# Reshaping a nanobody against a bacterial PAS fold-4 domain

The surface this nanobody covers is a helix and a neighboring strand of a bacterial PAS fold-4 domain-containing protein. Charged side chains lie beside nonpolar ones along the helix, and the strand offers an exposed stretch of backbone.

Target sequence: MVDEVTLRAVLDSLPEEIVLVGPDHVIRYMNRFAKEQYAKEGGEALVGRSIFDCHNERSCALIREAWARLVAGEDETLMSENEKRRLYLRAVRDPQGRLLGYYEWYERLTPRGQPPASPEGGPKAL

Starting nanobody: EVQLVESGGGLVQAGDSLRLSCTASGRTGSIIAMAWFRQAPGKEREFVSVIFVISRITDYADSVRGRFSISADSAKNTVYLQMNSLKPEDTAVYYCAVLEGYDNVDLDNPGNYQHWGQGTQVTVSS

Structure prediction before any mutation:
């Protein structure tokens, strides 16, 4: 059975931002990559802050709408896209399907960052 | 695709009320919000009001706040604009619009809305 220290290390080794937000819209966890990416905004100090501490009420309304879709049963909402990345809000559910919160996840779209498509080389550890 | 049909426009006197409706049909599952815009002769299309379809959060242009009220009947995919205390400067073609994207949306910018109705004329005489 894997312990919490090892699970946290896996998340910290991801080359993607993971920001976990509770159902109260408070940031509960940021992986290492996210803390580095948001260092100017406070990094680790953002944990414990409301995601609605933004100054733009219109952006807060969009996040509330995306959250309402997760509450209604959707598993993810595409929040934004540019030529390099897509941002999703994704539901975090327990095994019984209860909504525990959500996380931000960026899908990389750069040409070199396409799907891991080495047909012969698949996941090497698996 | 999404199709929008507005109705309820007409000629009224200053101080009167009017109720507009807009029914969405087609592939409506991606709709985040429905909005009203208006365009007076010789002017640019301007934001009037918006309602988010799941959260029911609303917003209004300052020029109509307190006089206009937006509401929705999700079972009918229909949005309503109740316009009270009408003024001659409210004279315009009123357009229904659909928002499908969450990213960096200036709700006042008509360019951020993906689908539009044909418009309904509202004329307020002195």
């Amino acid at each position: 059975m894997v312990d919490e220290v090892t699970l946290r290390a896996v998340l910290d080794s991801l080359p993607e931002e993971i920001v976990l937000v509770g159902p109260d819209h408070v940031i509960r966890y940021m992986n290492r990559f996210a803390k580095e990416q948001y260092a100017k905004e406070g990094g680790e100090a953002l944990v414990g802050r409301s995601i609605f501490d933004c100054h733009n009420e219109r952006s807060c309304a969009l996040i509330r709408e995306a959250w309402a879709r997760l509450v209604a049963g959707e598993d993810e909402t595409l929040m934004s896209e540019n030529e390099k990345r897509r941002l999703y809000l994704r539901a975090v559910r327990d095994p019984q399907g209860r909504l525990l919160g959500y996380y931000e996840w960026y899908e990389r779209l750069t040409p070199r960052g396409q799907p891991p498509a080495s047909p012969e080389g698949g996941p090497k550890a698996l | 695709e999404v199709q929008l049909v507005e109705s309820g426009g007409g000629l009224v006197q200053a101080g009167d009320s009017l109720r507009l409706s807009c029914t969405a049909s087609g592939r409506t599952g991606s709709i985040i919000a429905m909005a009203w815009f208006r365009q007076a002769p010789g002017k640019e299309r301007e934001f009037v009001s918006v309602i988010f379809v799941i959260s029911r959060i609303t917003d209004y242009a300052d020029s109509v706040r307190g006089r206009f009220s937006i509401s929705a009947d999700s079972a009918k995919n229909t949005v309503y604009l109740q316009m009270n205390s009408l003024k001659p400067e409210d004279t315009a073609v009123y357009y229904c619009a659909v928002l499908e994207g969450y990213d960096n949306v200036d709700l006042d910018n008509p360019g951020n809305y993906q689908h539009w109705g044909q418009g309904t004329q509202v004329t307020v005489s002195s």

Residues are numbered sequentially along each chain, without an antibody numbering scheme. All structures and outcomes here are computational predictions about the interface, not measurements. Each candidate adds substitutions to the incumbent, the best nanobody so far.

## S30N, E100Q and Y102F

In CDR3, Y102 lies against target L62, E65, A66, T77 and M79 and hydrogen-bonds to R69. Binder S30 grazes that arginine, and E100 has no steady contact.

The candidate is a better predicted binder and becomes the incumbent. F102 keeps the packing and now rests against R69, while N30 and Q100 make no steady contact. Binder S55 gains packing on target E65. The tyrosine hydroxyl seems dispensable, though no single substitution can be credited.

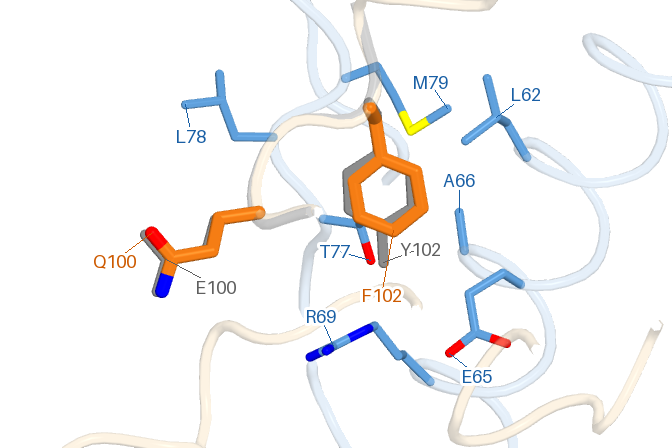
Y102F and E100Q, old side chains gray and new ones orange, with target L62, E65, R69 and M79 in blue. Only one of the repeated predictions is pictured each time, with dashes for its possible hydrogen bonds; the discussion ignores those that don't recur across predictions.

## G29K and S55I

S55 in CDR2 packs against target E65 and hydrogen-bonds to it through both backbone and side chain. G29 in CDR1 brushes target R69.

The pair is predicted to destabilize the complex greatly, and no reliable pose emerges. Isoleucine has no hydroxyl to offer the glutamate, a plausible cause, although the lysine may contribute.

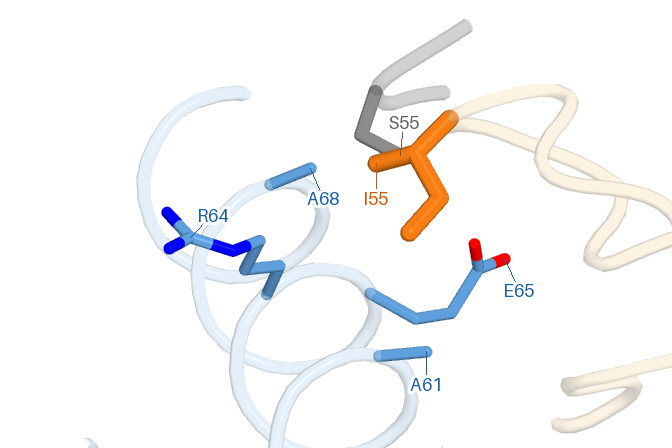
S55I with target A61, R64, E65 and A68.

## F102M and D108S

Binder F102 spans the target's helix and strand, and D108 forms a salt bridge with target R58.

This candidate is a far poorer predicted binder, with no dependable placement. Giving up a flat ring and a charge pair together probably loosens CDR3 at separate points.

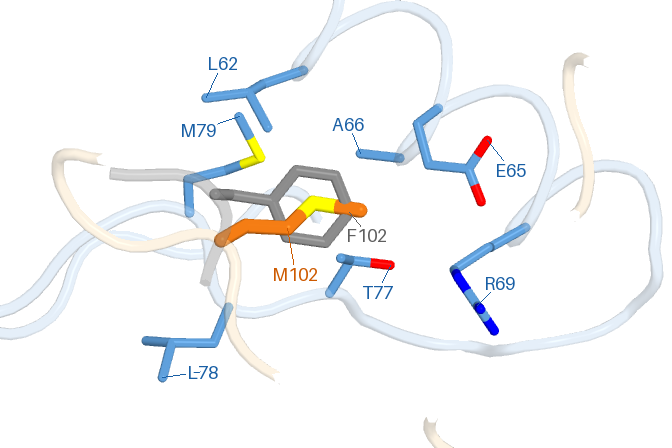
F102M with target L62, E65, R69, T77 and M79.

## I54L and V105S

I54 in CDR2 rests on target E65, A68 and R69, with a backbone hydrogen bond to E65. V105 in CDR3 leans on target L62.

The modelled interaction gets stronger, and both substitutions are carried forward. L54 keeps the same partners, while S105 lies against target R58 and S59 and hydrogen-bonds to S59. Either leucine's shape or the new polar contact could explain the gain.

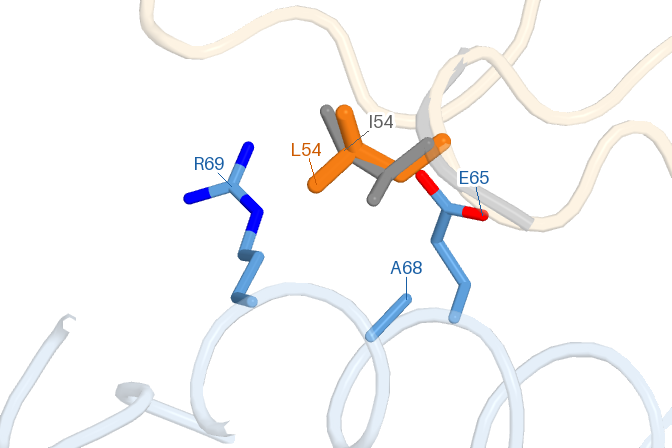
I54L with target E65, A68 and R69.

## G29P, D103N and D106N

Binder D103 sits against S80 on the target strand. G29 and D106 only skim target R69 and R58, respectively.

The modelled interaction gets much weaker. N103 merely grazes target S80 and E81, and P29 and N106 have no steady partners. Binder N30 gains a hydrogen bond to R69, but F102 loses its packing on target L62, E65 and A66. Neutralizing the aspartates may shift CDR3 away from the helix.

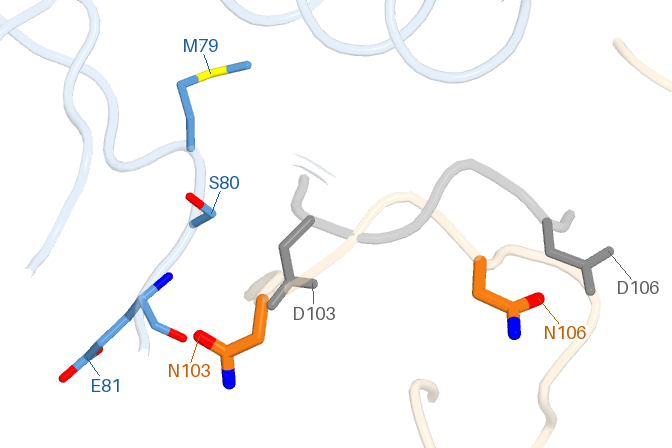
D103N and D106N with target M79, S80 and E81.

## G29S, I31F and M34L

Within CDR1, the I31 backbone hydrogen-bonds to target R69, G29 lightly touches that arginine, and M34 has no steady contact.

Predicted binding is essentially unchanged, so the incumbent stays. S29 and F31 only brush R69, and L34 remains uninvolved. The backbone bond at position 31 appears to be expendable.

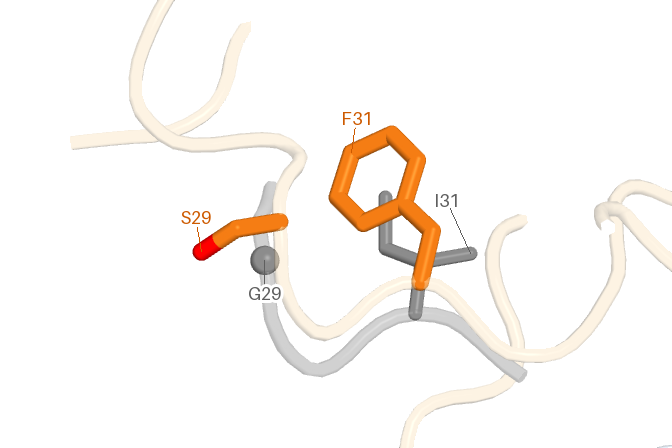
I31F and G29S, with no target residue near enough to draw.

## I57K, D103Q and L107Q

I57 in CDR2 covers target A61 and R64. In CDR3, D103 meets target S80 and L107 lies along target R58.

These substitutions are predicted to destabilize the complex severely, leaving its arrangement uncertain. Lysine may be repelled by R64, and glutamine may cover the hydrocarbon stem of R58 less well than leucine.

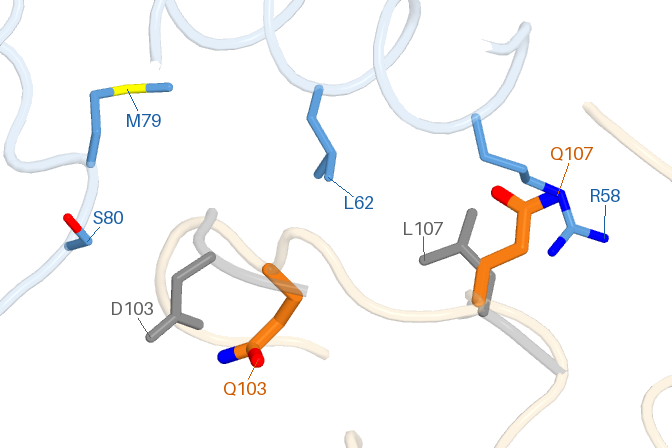
D103Q and L107Q, overlaid on the earlier design's pose, with target R58, L62, M79 and S80.

## F102Y and D106P

Binder F102 occupies the patch around target L62, A66 and M79, while D106 makes only glancing contact with target R58.

The result is a much poorer predicted binder that cannot be placed reliably. Tyrosine fitted here in the starting design, so suspicion falls on proline restricting the loop, though the hydroxyl may also carry a cost.

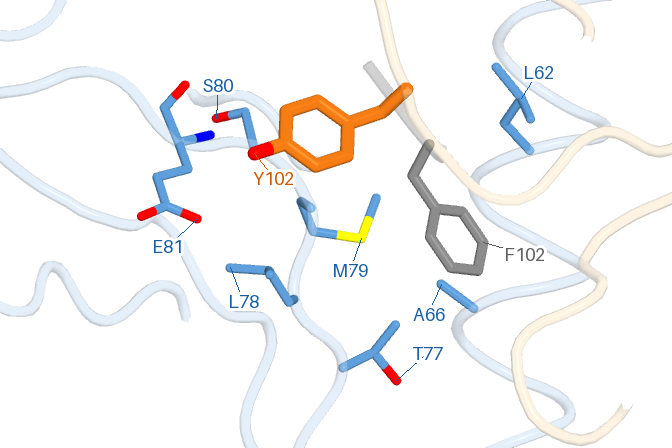
F102Y, overlaid on the earlier design's pose, with target L62, A66, T77 and M79.

## I31F, G101L and N104H

Binder I31 bonds through its backbone to target R69. In CDR3, G101 has no steady contact and N104 grazes target L62.

The combination is predicted to stabilize the complex and becomes the incumbent. F31 and H104 only skim R69 and L62, respectively, and L101 has no steady partner. Binder S105 even loses its packing and hydrogen bond. The contacts do not explain this gain.

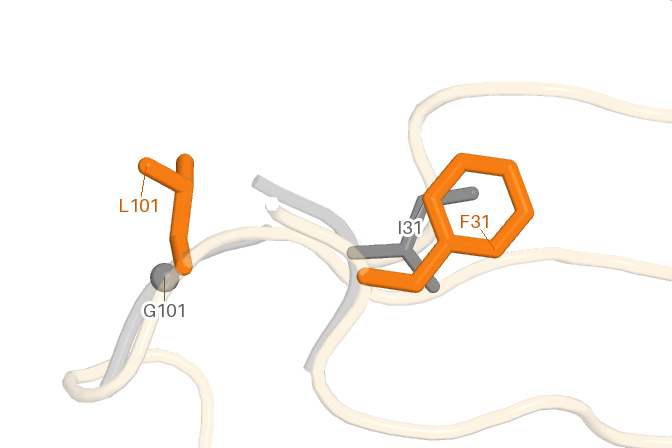
I31F and G101L, with no target residue within drawing range.

## F52M and L54R

Both positions belong to CDR2. F52 presses on target A61, L62 and E65, and L54 on target E65, A68 and R69.

The modelled interaction weakens sharply, and no trustworthy pose is found. Likely liabilities are the loss of the ring and a positive charge placed beside R69.

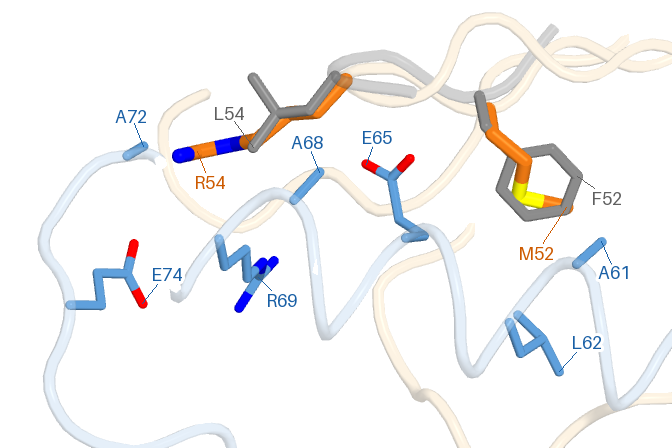
L54R and F52M with target A61, L62, E65, A68 and R69.

## I32D, F52I and V53Y

Binder I32 brushes target L62, E65 and R69. F52 lies on the helix, and the V53 backbone hydrogen-bonds to E65.

This is a far poorer predicted binder, with its position unresolved. Aspartate may repel E65, and branched isoleucine may be unable to reproduce the ring's broad contact.

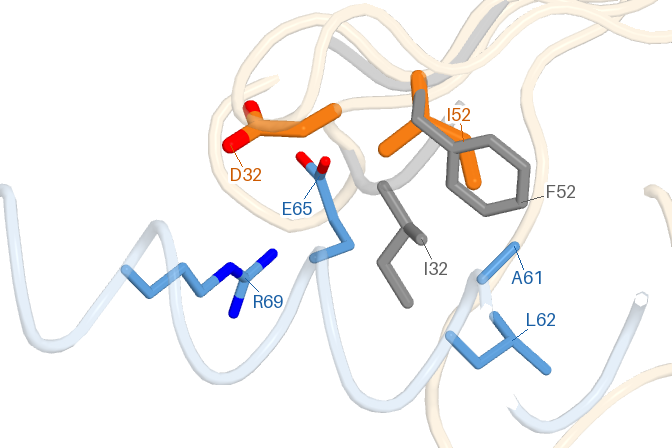
F52I and I32D, overlaid on the earlier design's pose, with target A61, L62, E65 and R69.

## I32Y, V53Y and F102L

Binder I32 touches the helix lightly, V53 makes its backbone bond to target E65, and F102 bridges helix and strand.

The modelled interaction gets much weaker despite several new contacts. Y32 packs against target E65, R69 and T77 and hydrogen-bonds to the L78 backbone. L102 gains a backbone bond with target M79 but leaves R69 and T77. The backbone bonds from binder positions 30 and 53, to R69 and E65, disappear. Added bulk may displace contacts more valuable than those it creates.

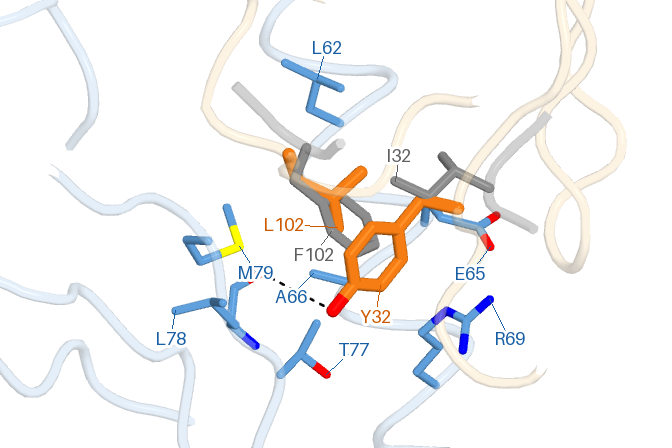
F102L and I32Y with target L62, E65, R69, T77, L78 and M79.

## N30S, L54V and S105N

The incumbent's N30 backbone bonds to target R69, L54 covers target E65, A68 and R69, and S105 skims target R58, S59 and L62.

The candidate is a poorer predicted binder. V54 retains leucine's partners and N105 hydrogen-bonds to S59, but S30 loses steady contact and binder V53 loses its bond to E65. The shorter valine may seat CDR2 less well, though its effect is not isolated.

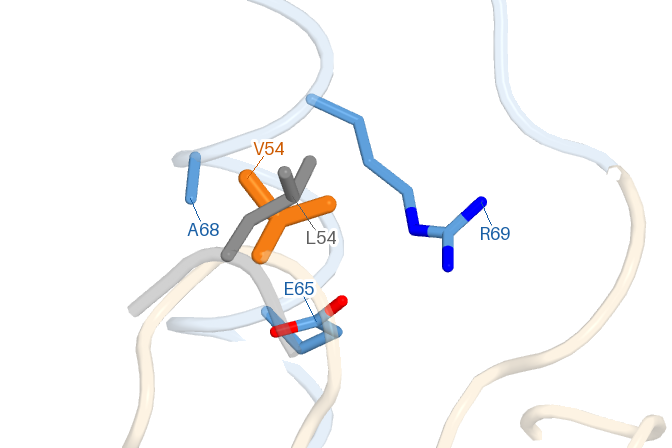
L54V with target E65, A68 and R69.

## L54T and D59P

In CDR2, L54 rests against target E65, A68 and R69, and D59 forms a salt bridge with target R58.

The pair is predicted to destabilize the complex greatly. T54 trades packing on E65 for an extra hydrogen bond, and P59 only grazes the target. Binder F47 and D108 gain packing on R58, but N30 and V53 lose their backbone bonds. The new contacts apparently cannot replace the charge pair and leucine's fit.

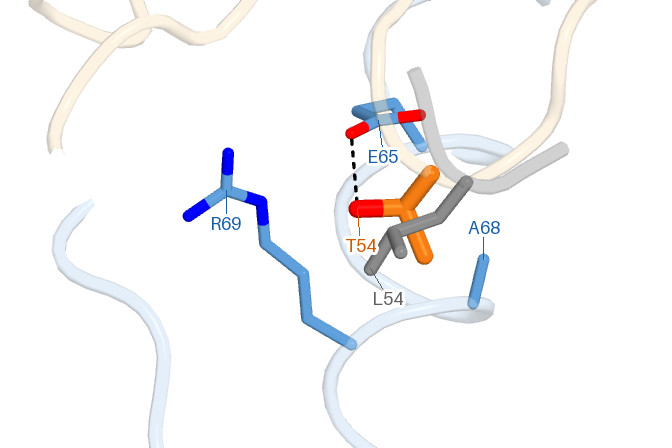
L54T with target E65, A68 and R69.

## I32N, I57F and D59Y

Binder I32 lies at the fringe of the helix, I57 covers target A61 and R64, and D59 pairs with target R58.

Predicted binding falls steeply, with no credible pose. Tyrosine cannot preserve the salt bridge, and the new rings may crowd the helix.

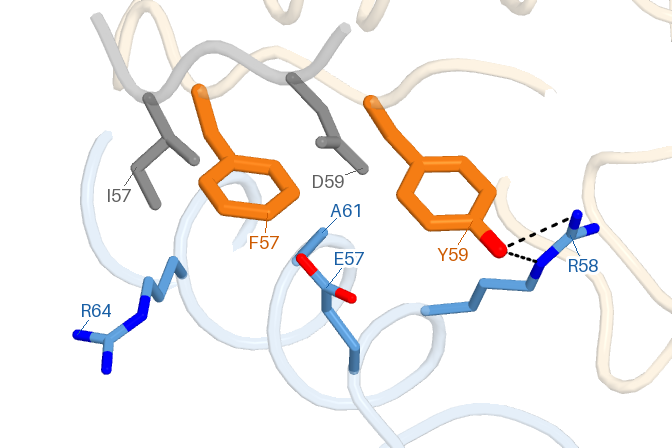
I57F and D59Y with target E57, R58, A61 and R64.

## L54S and D103N

Binder L54 lies across target E65, A68 and R69. D103 rests on target S80 and shares a backbone hydrogen bond with M79.

The modelled interaction becomes far weaker. S54 adds a hydrogen bond to E65 but packs only against A68, and binder N30 and V53 again lose their backbone bonds. N103 keeps its strand contacts and adds a backbone bond to target G122, which makes the small serine the likelier cause.

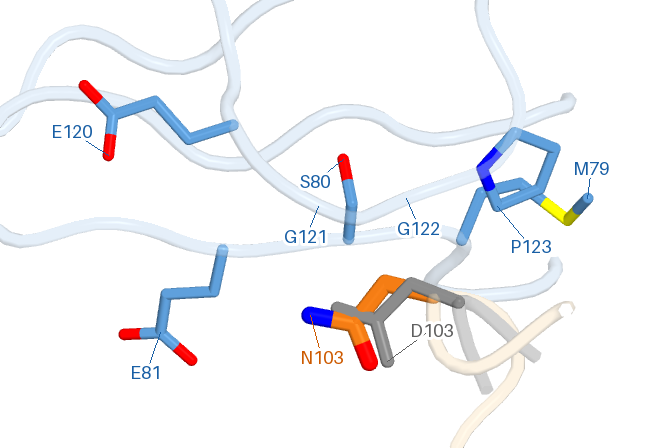
D103N with target M79, S80, E81 and G122.

## The resulting nanobody

The best design is the incumbent established by I31F, G101L and N104H, which also carries S30N, I54L, E100Q, Y102F and V105S. It is a far better predicted binder than the start, and its interface is modelled with confidence.

Final sequence: EVQLVESGGGLVQAGDSLRLSCTASGRTGNFIAMAWFRQAPGKEREFVSVIFVLSRITDYADSVRGRFSISADSAKNTVYLQMNSLKPEDTAVYYCAVLQLFDHSDLDNPGNYQHWGQGTQVTVSS

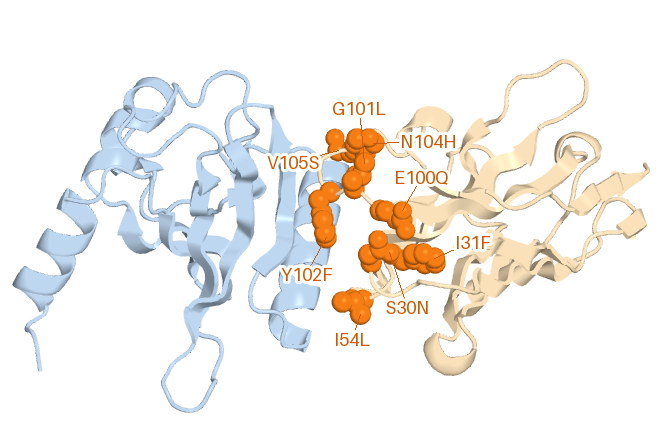
The final complex, with the target pale blue, the binder pale orange and side chains that differ from the start as orange spheres.

## What this target wants from a binder

Because substitutions came in groups, preferences at single positions are inferences. The predictions favor phenylalanine at binder positions 52 and 102, both against target L62 and E65, with F102 also reaching the strand. They favor leucine at 54 and isoleucine at 57 for nonpolar cover along the helix.

Polar contacts complete the modelled interface. Target E65 takes hydrogen bonds from the backbone of binder residues 53 to 55 and from the S55 hydroxyl. Target R58 pairs with binder D59 and D108, with L107 alongside. The backbones of binder N30 and D103 hold target R69 and M79, respectively.

The predictions disfavor candidates that remove these rings or aspartates, put small or polar residues at 54, add positive charge at 54 or 57, or introduce proline into the loops. Positions 31, 101 and 104 appear more open to change. Extra hydrogen bonds or packing are a poor guide when they come at the expense of the central contacts.